A cysteine, one of the set that GATA domains use to hold zinc, lies in a loop at this binding site, amid short helices and many basic side chains. The target was a GATA-type domain-containing protein from flowering plants (Mesangiospermae), possibly just one domain of it, and the binder was an 81-residue minibinder. All structures and outcomes here were predicted by a model, and none was measured.

Target sequence: MMTTTIGRKCQHCGADKTPQWRAGPYGPKTLCNACGVRYKSGRLVPEYRPACSPTFSSELHSNSHRKILEMRRVKQGMGMVVKHSLESG

Starting binder: SPKLSALELYRYARDILEKQPNSKAVLKNLADIAEDIADGEMPDDDLRDEIVANVAQWAFINGASKVLRRVRKAAGMPPNQ

A model of the two together, with the target as the first chain:
Amino acid sequence: MMTTTIGRKCQHCGADKTPQWRAGPYGPKTLCNACGVRYKSGRLVPEYRPACSPTFSSELHSNSHRKILEMRRVKQGMGMVVKHSLESG
Amino acid sequence: SPKLSALELYRYARDILEKQPNSKAVLKNLADIAEDIADGEMPDDDLRDEIVANVAQWAFINGASKVLRRVRKAAGMPPNQ
Repeated sequence: MMTTTIGRKCQHCGADKTPQWRAGPYGPKTLCNACGVRYKSGRLVPEYRPACSPTFSSELHSNSHRKILEMRRVKQGMGMVVKHSLESG
Repeated sequence: SPKLSALELYRYARDILEKQPNSKAVLKNLADIAEDIADGEMPDDDLRDEIVANVAQWAFINGASKVLRRVRKAAGMPPNQ
């Protein structure tokens, strides 16, 4: 029956247009070209999105490895610095 | 033929893509990679791979195989990769 509503999408970023599908943690041809390159080098993390990806959010994602590390440090730092708890003690 | 460093490849791809249609998003991606190049912590091979991957995605969408081949050649990659 009709199955055309099931299109291949990158399992990491949701992109459905890519020149090459690449291997990922869930098997062959599961990642778009950009995410697959990052997976191959061990740099594919939740905060990474290609800028053209349909799931990109500038608050949560970046295409830059350096910025991603800074975003993770800031997020973890903000979660560890809970001023309400300290002041209530 | 000599392959370009990641920084040289970034500049080469940027200069070509600035003259191409529908290139705004790929140029932003390349500028983000340029920040990683400036940081100096990533291997040049990985940075070249990321540049080529982003150009390839743009070239596939825009039917611009000539641009992709030029960038791949400058990166020292075989024509069929």

The first design made three changes to the binder: E to M at position 35 in helix 2, and D to E at position 49 and Q to D at position 57 in helix 3. The starting binder had no reliable pose from which to read contacts. Our calculations indicated that the trio favored complex formation, and it became the current lead. M35 lay against target K67, E49 touched V37 and formed a salt bridge with K40, and D57 grazed T18, P19, N33 and A34. This comparison alone could not divide the credit.

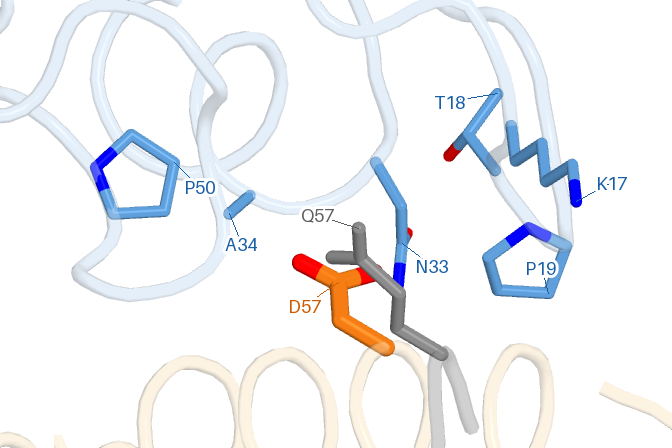
Q to D at position 57 near target T18, P19, N33 and A34, with the old side chain gray, the new one orange and target residues blue. These views use one predicted model apiece and draw its polar contacts as dashes; only those that persist from model to model count as bonds in the text.

Next came F to W at position 60 in helix 3, where the phenylalanine rested on target K17, T18 and P19. The variant showed poorer predicted binding. Tryptophan reached the same residues, so contacts did not explain the loss, though its larger ring may have fitted less comfortably.

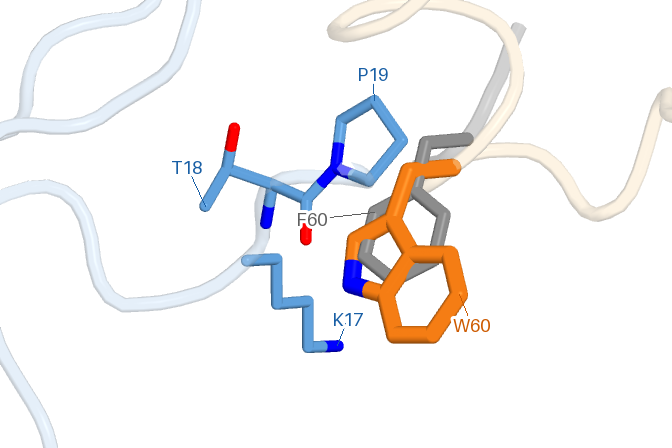
F to W at position 60, beside target K17, T18 and P19.

M to E at position 35 restored the starting residue where methionine had leaned on target K67. The thing to know about this change is that it weakened the modelled interaction. Glutamate did form a salt bridge with K67, but exposed charge pairs often gain little over contact with water, and methionine's nonpolar packing was perhaps worth more.

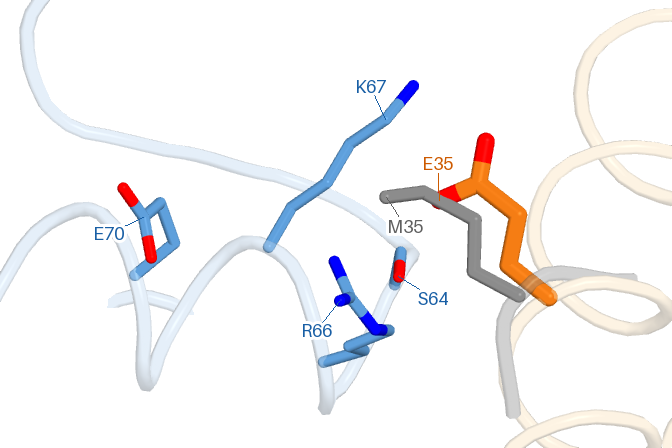
M to E at position 35, near target S64, R66 and K67.

F to M at position 60 put a flexible chain in place of the ring on target K17, T18 and P19. Our calculations indicated that this disfavored complex formation. No dependable pose emerged, possibly because methionine lacks a flat, rigid face.

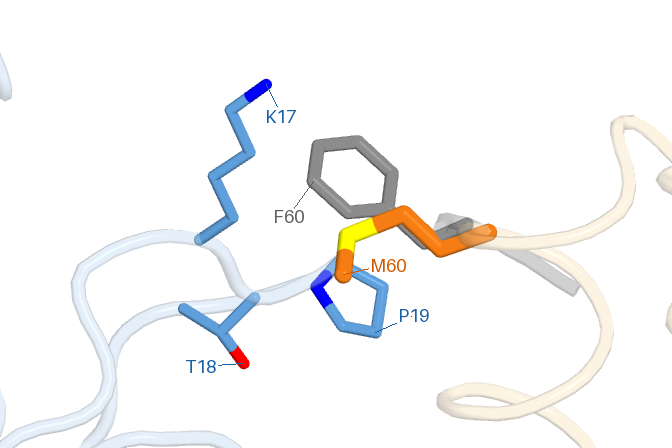
F to M at position 60, with target K17, T18 and P19.

One design combined A to L at position 25 and N to L at position 29, both in helix 2, with D to T at position 57. A25 had brushed target C52, N29 had hydrogen-bonded to N63, and D57 had skimmed T18, P19, N33 and A34. The variant showed much poorer predicted binding. Its placement became uncertain, and no single change could be blamed.

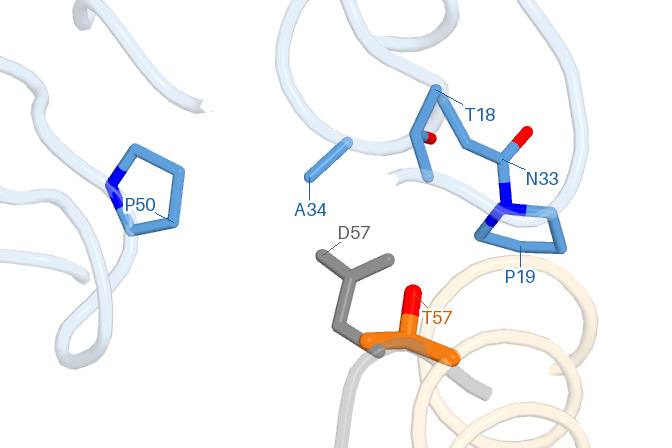
D to T at position 57, near target T18, P19, N33 and A34.

I to L at position 61 altered a helix 3 residue that only just reached target C52. The swap left the modelled interaction essentially alone, and the current lead stayed. Leucine made no consistent target contact, suggesting a position at the fringe of the interface.

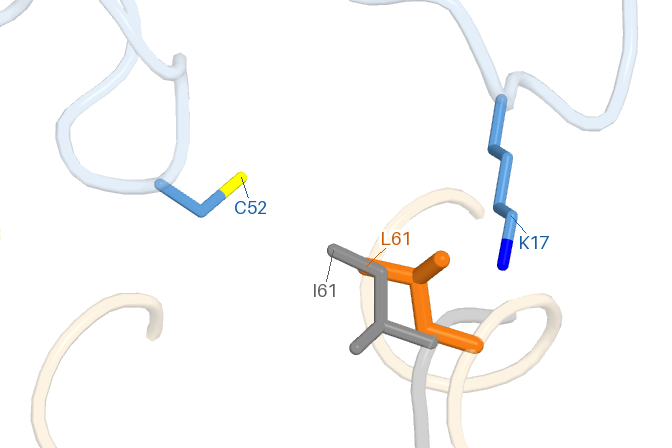
I to L at position 61, with target K17 and C52.

D to Q at position 57 undid another of the early changes, removing the aspartate that hovered by target T18, P19, N33 and A34. By our calculations, the reversal disfavored complex formation. Glutamine packed against P19 and hydrogen-bonded to the A34 backbone, so the loss was not for want of contact. Aspartate's short reach and negative charge may have suited this spot better.

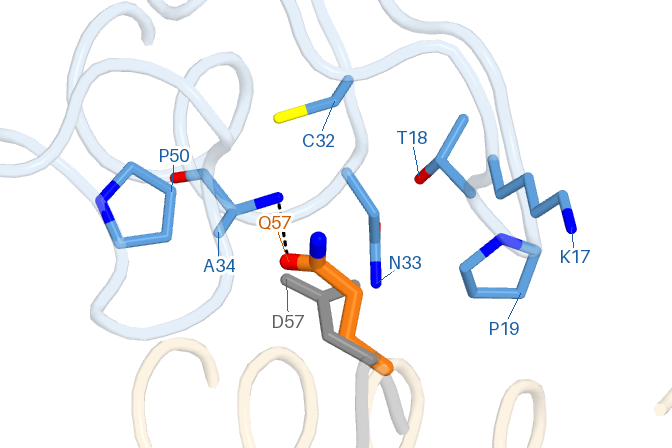
D to Q at position 57, among target T18, P19, N33 and A34.

D to F at position 57 replaced that same lightly touching aspartate with an aromatic ring. This variant showed far poorer predicted binding. The model could no longer place it reliably, plausibly because a bulky, uncharged ring was ill suited to a largely polar niche.

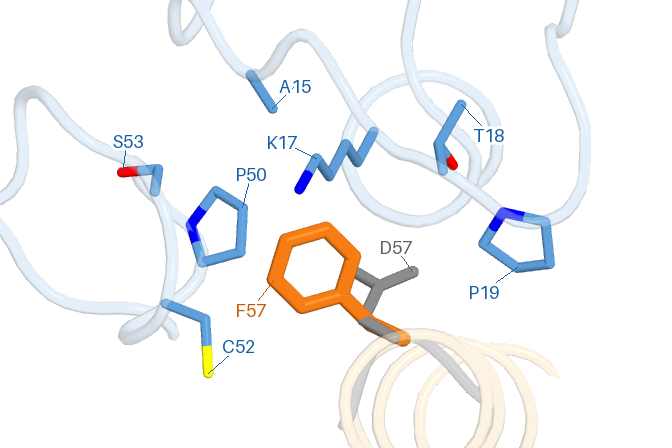
D to F at position 57, near target K17, T18, P19 and P50.

E to K at position 50 reversed the charge of a helix 3 residue that packed against target R38 and formed salt bridges with R38 and R43. The change greatly weakened the modelled interaction. The pose became unreliable, consistent with a positive side chain being repelled by the arginines.

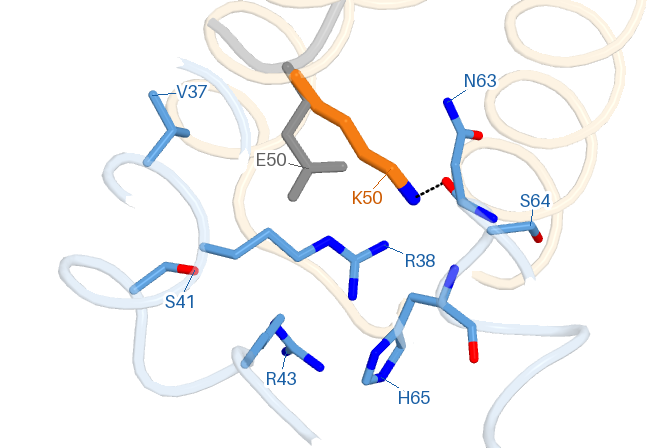
E to K at position 50, near target R38 and R43.

F to K at position 60 exchanged the ring lying on target K17, T18 and P19 for a charged chain. Our calculations indicated that it strongly disfavored complex formation. No trustworthy pose remained, and lysine probably both lost the ring's packing and brought like charge close to K17.

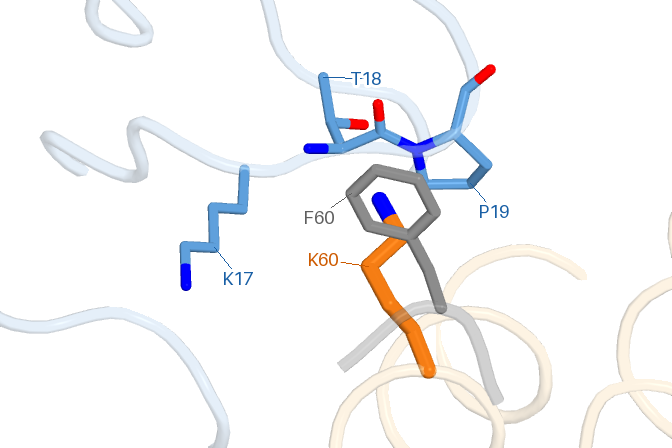
F to K at position 60, laid onto the earlier design's pose beside target K17, T18 and P19.

D to L at position 32 changed a helix 2 aspartate nestled against target N63 and S64. The leucine variant showed much poorer predicted binding. It had no well-defined pose, perhaps because leucine, although similar in shape, offers polar neighbors no hydrogen bonds.

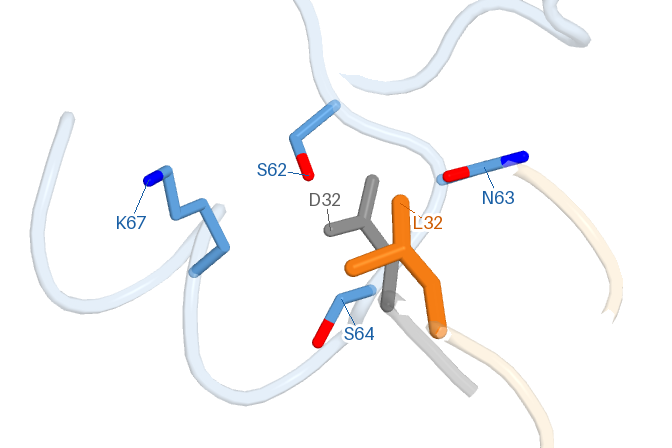
D to L at position 32, near target S62, N63 and S64.

D to H at position 46 involved a helix 3 residue resting on target S41. In the model, this weakened the interaction. Histidine kept that contact and also packed against and hydrogen-bonded to R43, so the contacts gave no explanation. Losing a negative charge near a basic surface may have outweighed the gain.

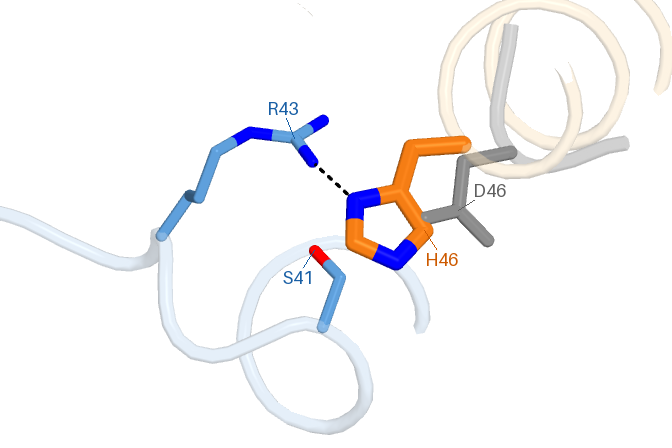
D to H at position 46, beside target S41 and R43.

F to L at position 60 set an aliphatic side chain where the ring had covered target K17, T18 and P19. Our calculations indicated that leucine disfavored complex formation. It held T18 and P19 but lost K17. Together with the other replacements, this suggested that the patch preferred phenylalanine's particular size and flatness.

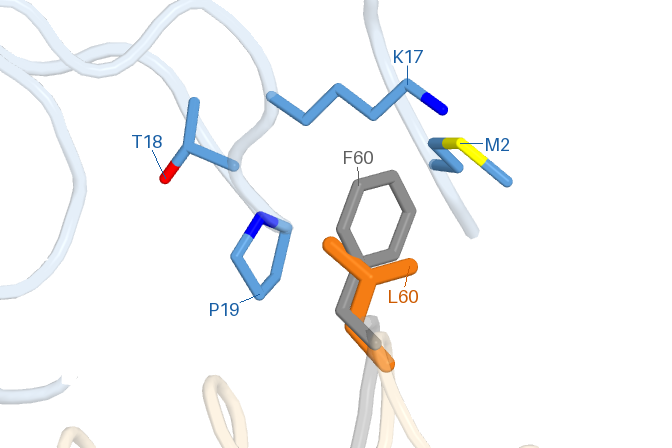
F to L at position 60, with target K17, T18 and P19.

D to S at position 57 shortened the residue at the edge of target T18, P19, N33 and A34. The serine variant showed poorer predicted binding. It made only glancing contact with P19 and N33. Being small and polar was apparently insufficient, since every replacement tried here had given up the carboxylate and none had matched it.

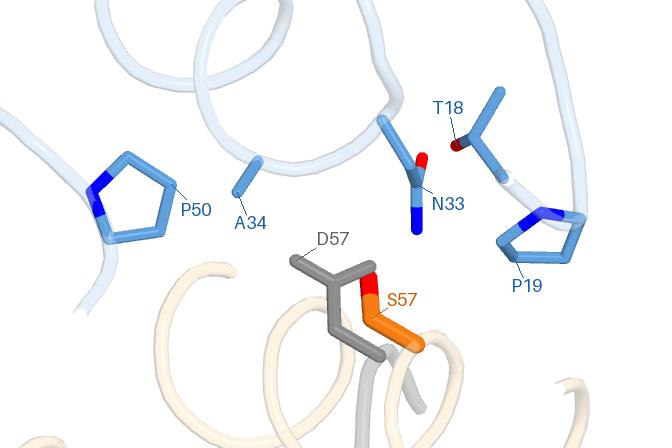
D to S at position 57, near target T18, P19, N33 and A34.

E to L at position 50 removed the charge paired with target R38 and R43. The change weakened the modelled interaction. As with lysine, the pose was uncertain, but the penalty was smaller, which fitted the idea that losing an attraction costs less than replacing it with repulsion.

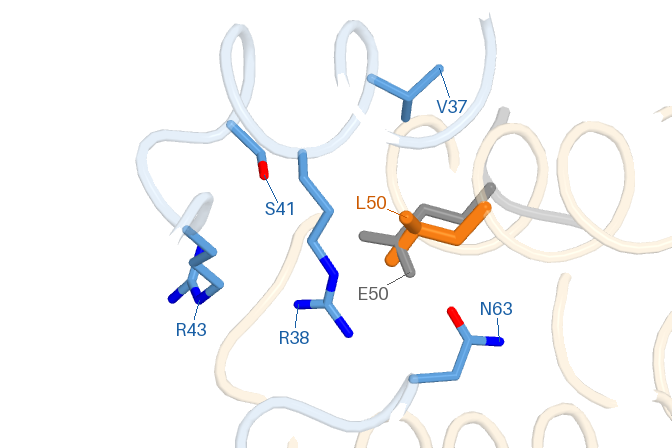
E to L at position 50, near target R38 and R43.

D to Q at position 32 placed a longer, neutral polar residue where aspartate had met target N63 and S64. Our calculations indicated that this disfavored complex formation. Glutamine only brushed those residues. Since leucine had also lost ground, the position seemed to prefer a short acid.

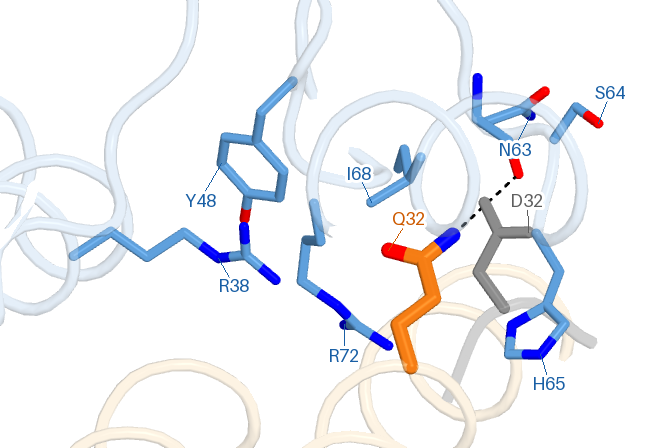
D to Q at position 32, near target N63, S64 and H65.

D to N at position 36 altered a helix 2 aspartate that packed against target S64 and H65 and hydrogen-bonded to S64 and to the backbone of H65 and R66. The variant showed poorer predicted binding. Only the bond to the H65 backbone survived. A carboxylate accepts hydrogen bonds through both oxygens, and asparagine likely could not cap the start of this target helix as well.

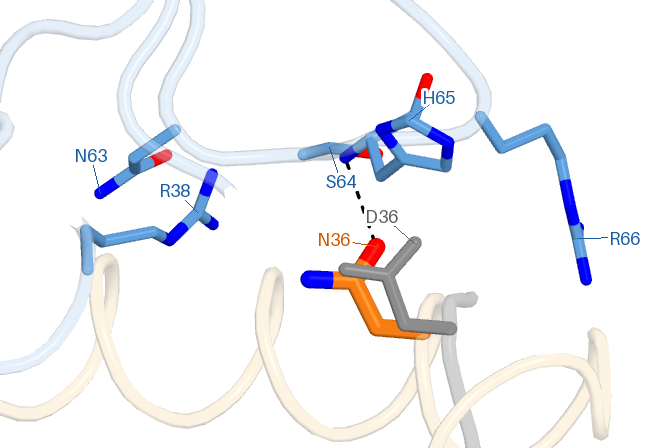
D to N at position 36, by target S64, H65 and R66.

N to S at position 29 trimmed a side chain that touched and hydrogen-bonded to target N63. The thing to know about this change is that it greatly strengthened the modelled interaction, making this design the current lead. Serine kept a hydrogen bond to N63 and added one to the A51 backbone. On helix 3, binder D57 gained hydrogen bonds to target T18 and the A34 backbone, suggesting that the smaller residue let the whole binder settle closer.

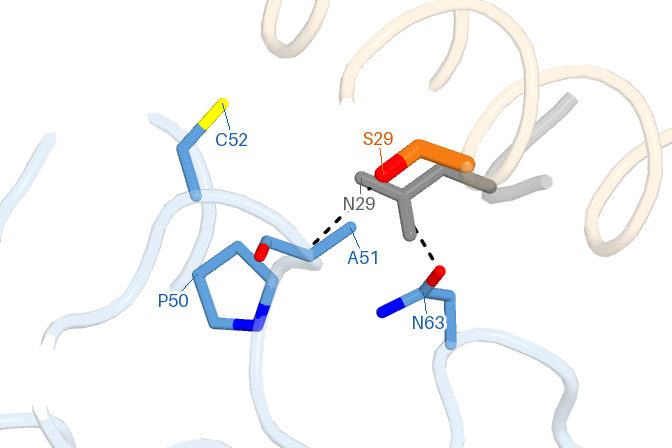
N to S at position 29, near target A51 and N63.

D to W at position 39 changed a helix 2 residue that lay against target R66 and formed a salt bridge with it. Our calculations indicated that this strongly favored complex formation, and it became the current lead. Tryptophan packed against both R66 and L69, and its broad ring probably buried enough surface to repay the lost charge pair. Elsewhere, binder A25 settled onto target C52, K28 onto A51 and D57 onto N33.

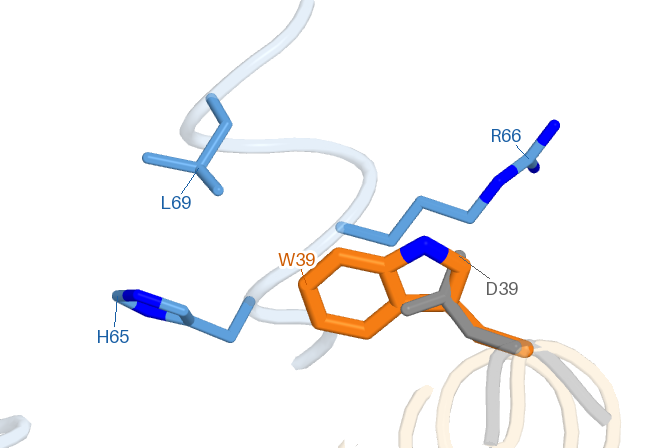
D to W at position 39, beside target H65, R66 and L69.

That design was the best overall, with a confidently modelled interface and far better predicted binding than the start. It carried S29, M35, W39, E49 and D57.

Final binder: SPKLSALELYRYARDILEKQPNSKAVLKSLADIAMDIAWGEMPDDDLREEIVANVADWAFINGASKVLRRVRKAAGMPPNQ

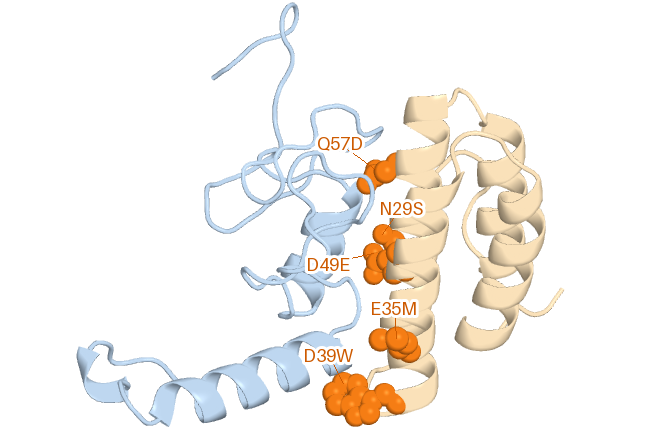
The final complex, with the target pale blue, the binder pale orange and side chains that differ from the start as orange spheres.

For this target, the predictions favored a binder that presents short polar residues and acids along helices 2 and 3, with an aromatic ring toward each end of the interface. On helix 2, they favored a small serine at position 29 between target A51 and N63, aspartates at 32 and 36 against the stretch from N63 to R66, methionine at 35 (finally resting on S64), and tryptophan at 39 over R66 and L69. On helix 3, they favored aspartate at 46, glutamate at 50 facing R38, aspartate at 57 bonding to T18, N33 and A34, and phenylalanine at 60 across K17, T18 and P19. Binder E49 paired with target K40, though its contribution was never isolated.

The predictions argued against lysine at 50 or 60, bulky nonpolar residues at 32 or 57, and even conservative swaps at 36 or 60. Acids were not preferred everywhere, however: at 35 and 39, a side chain with a good packing surface was predicted to outperform a salt bridge.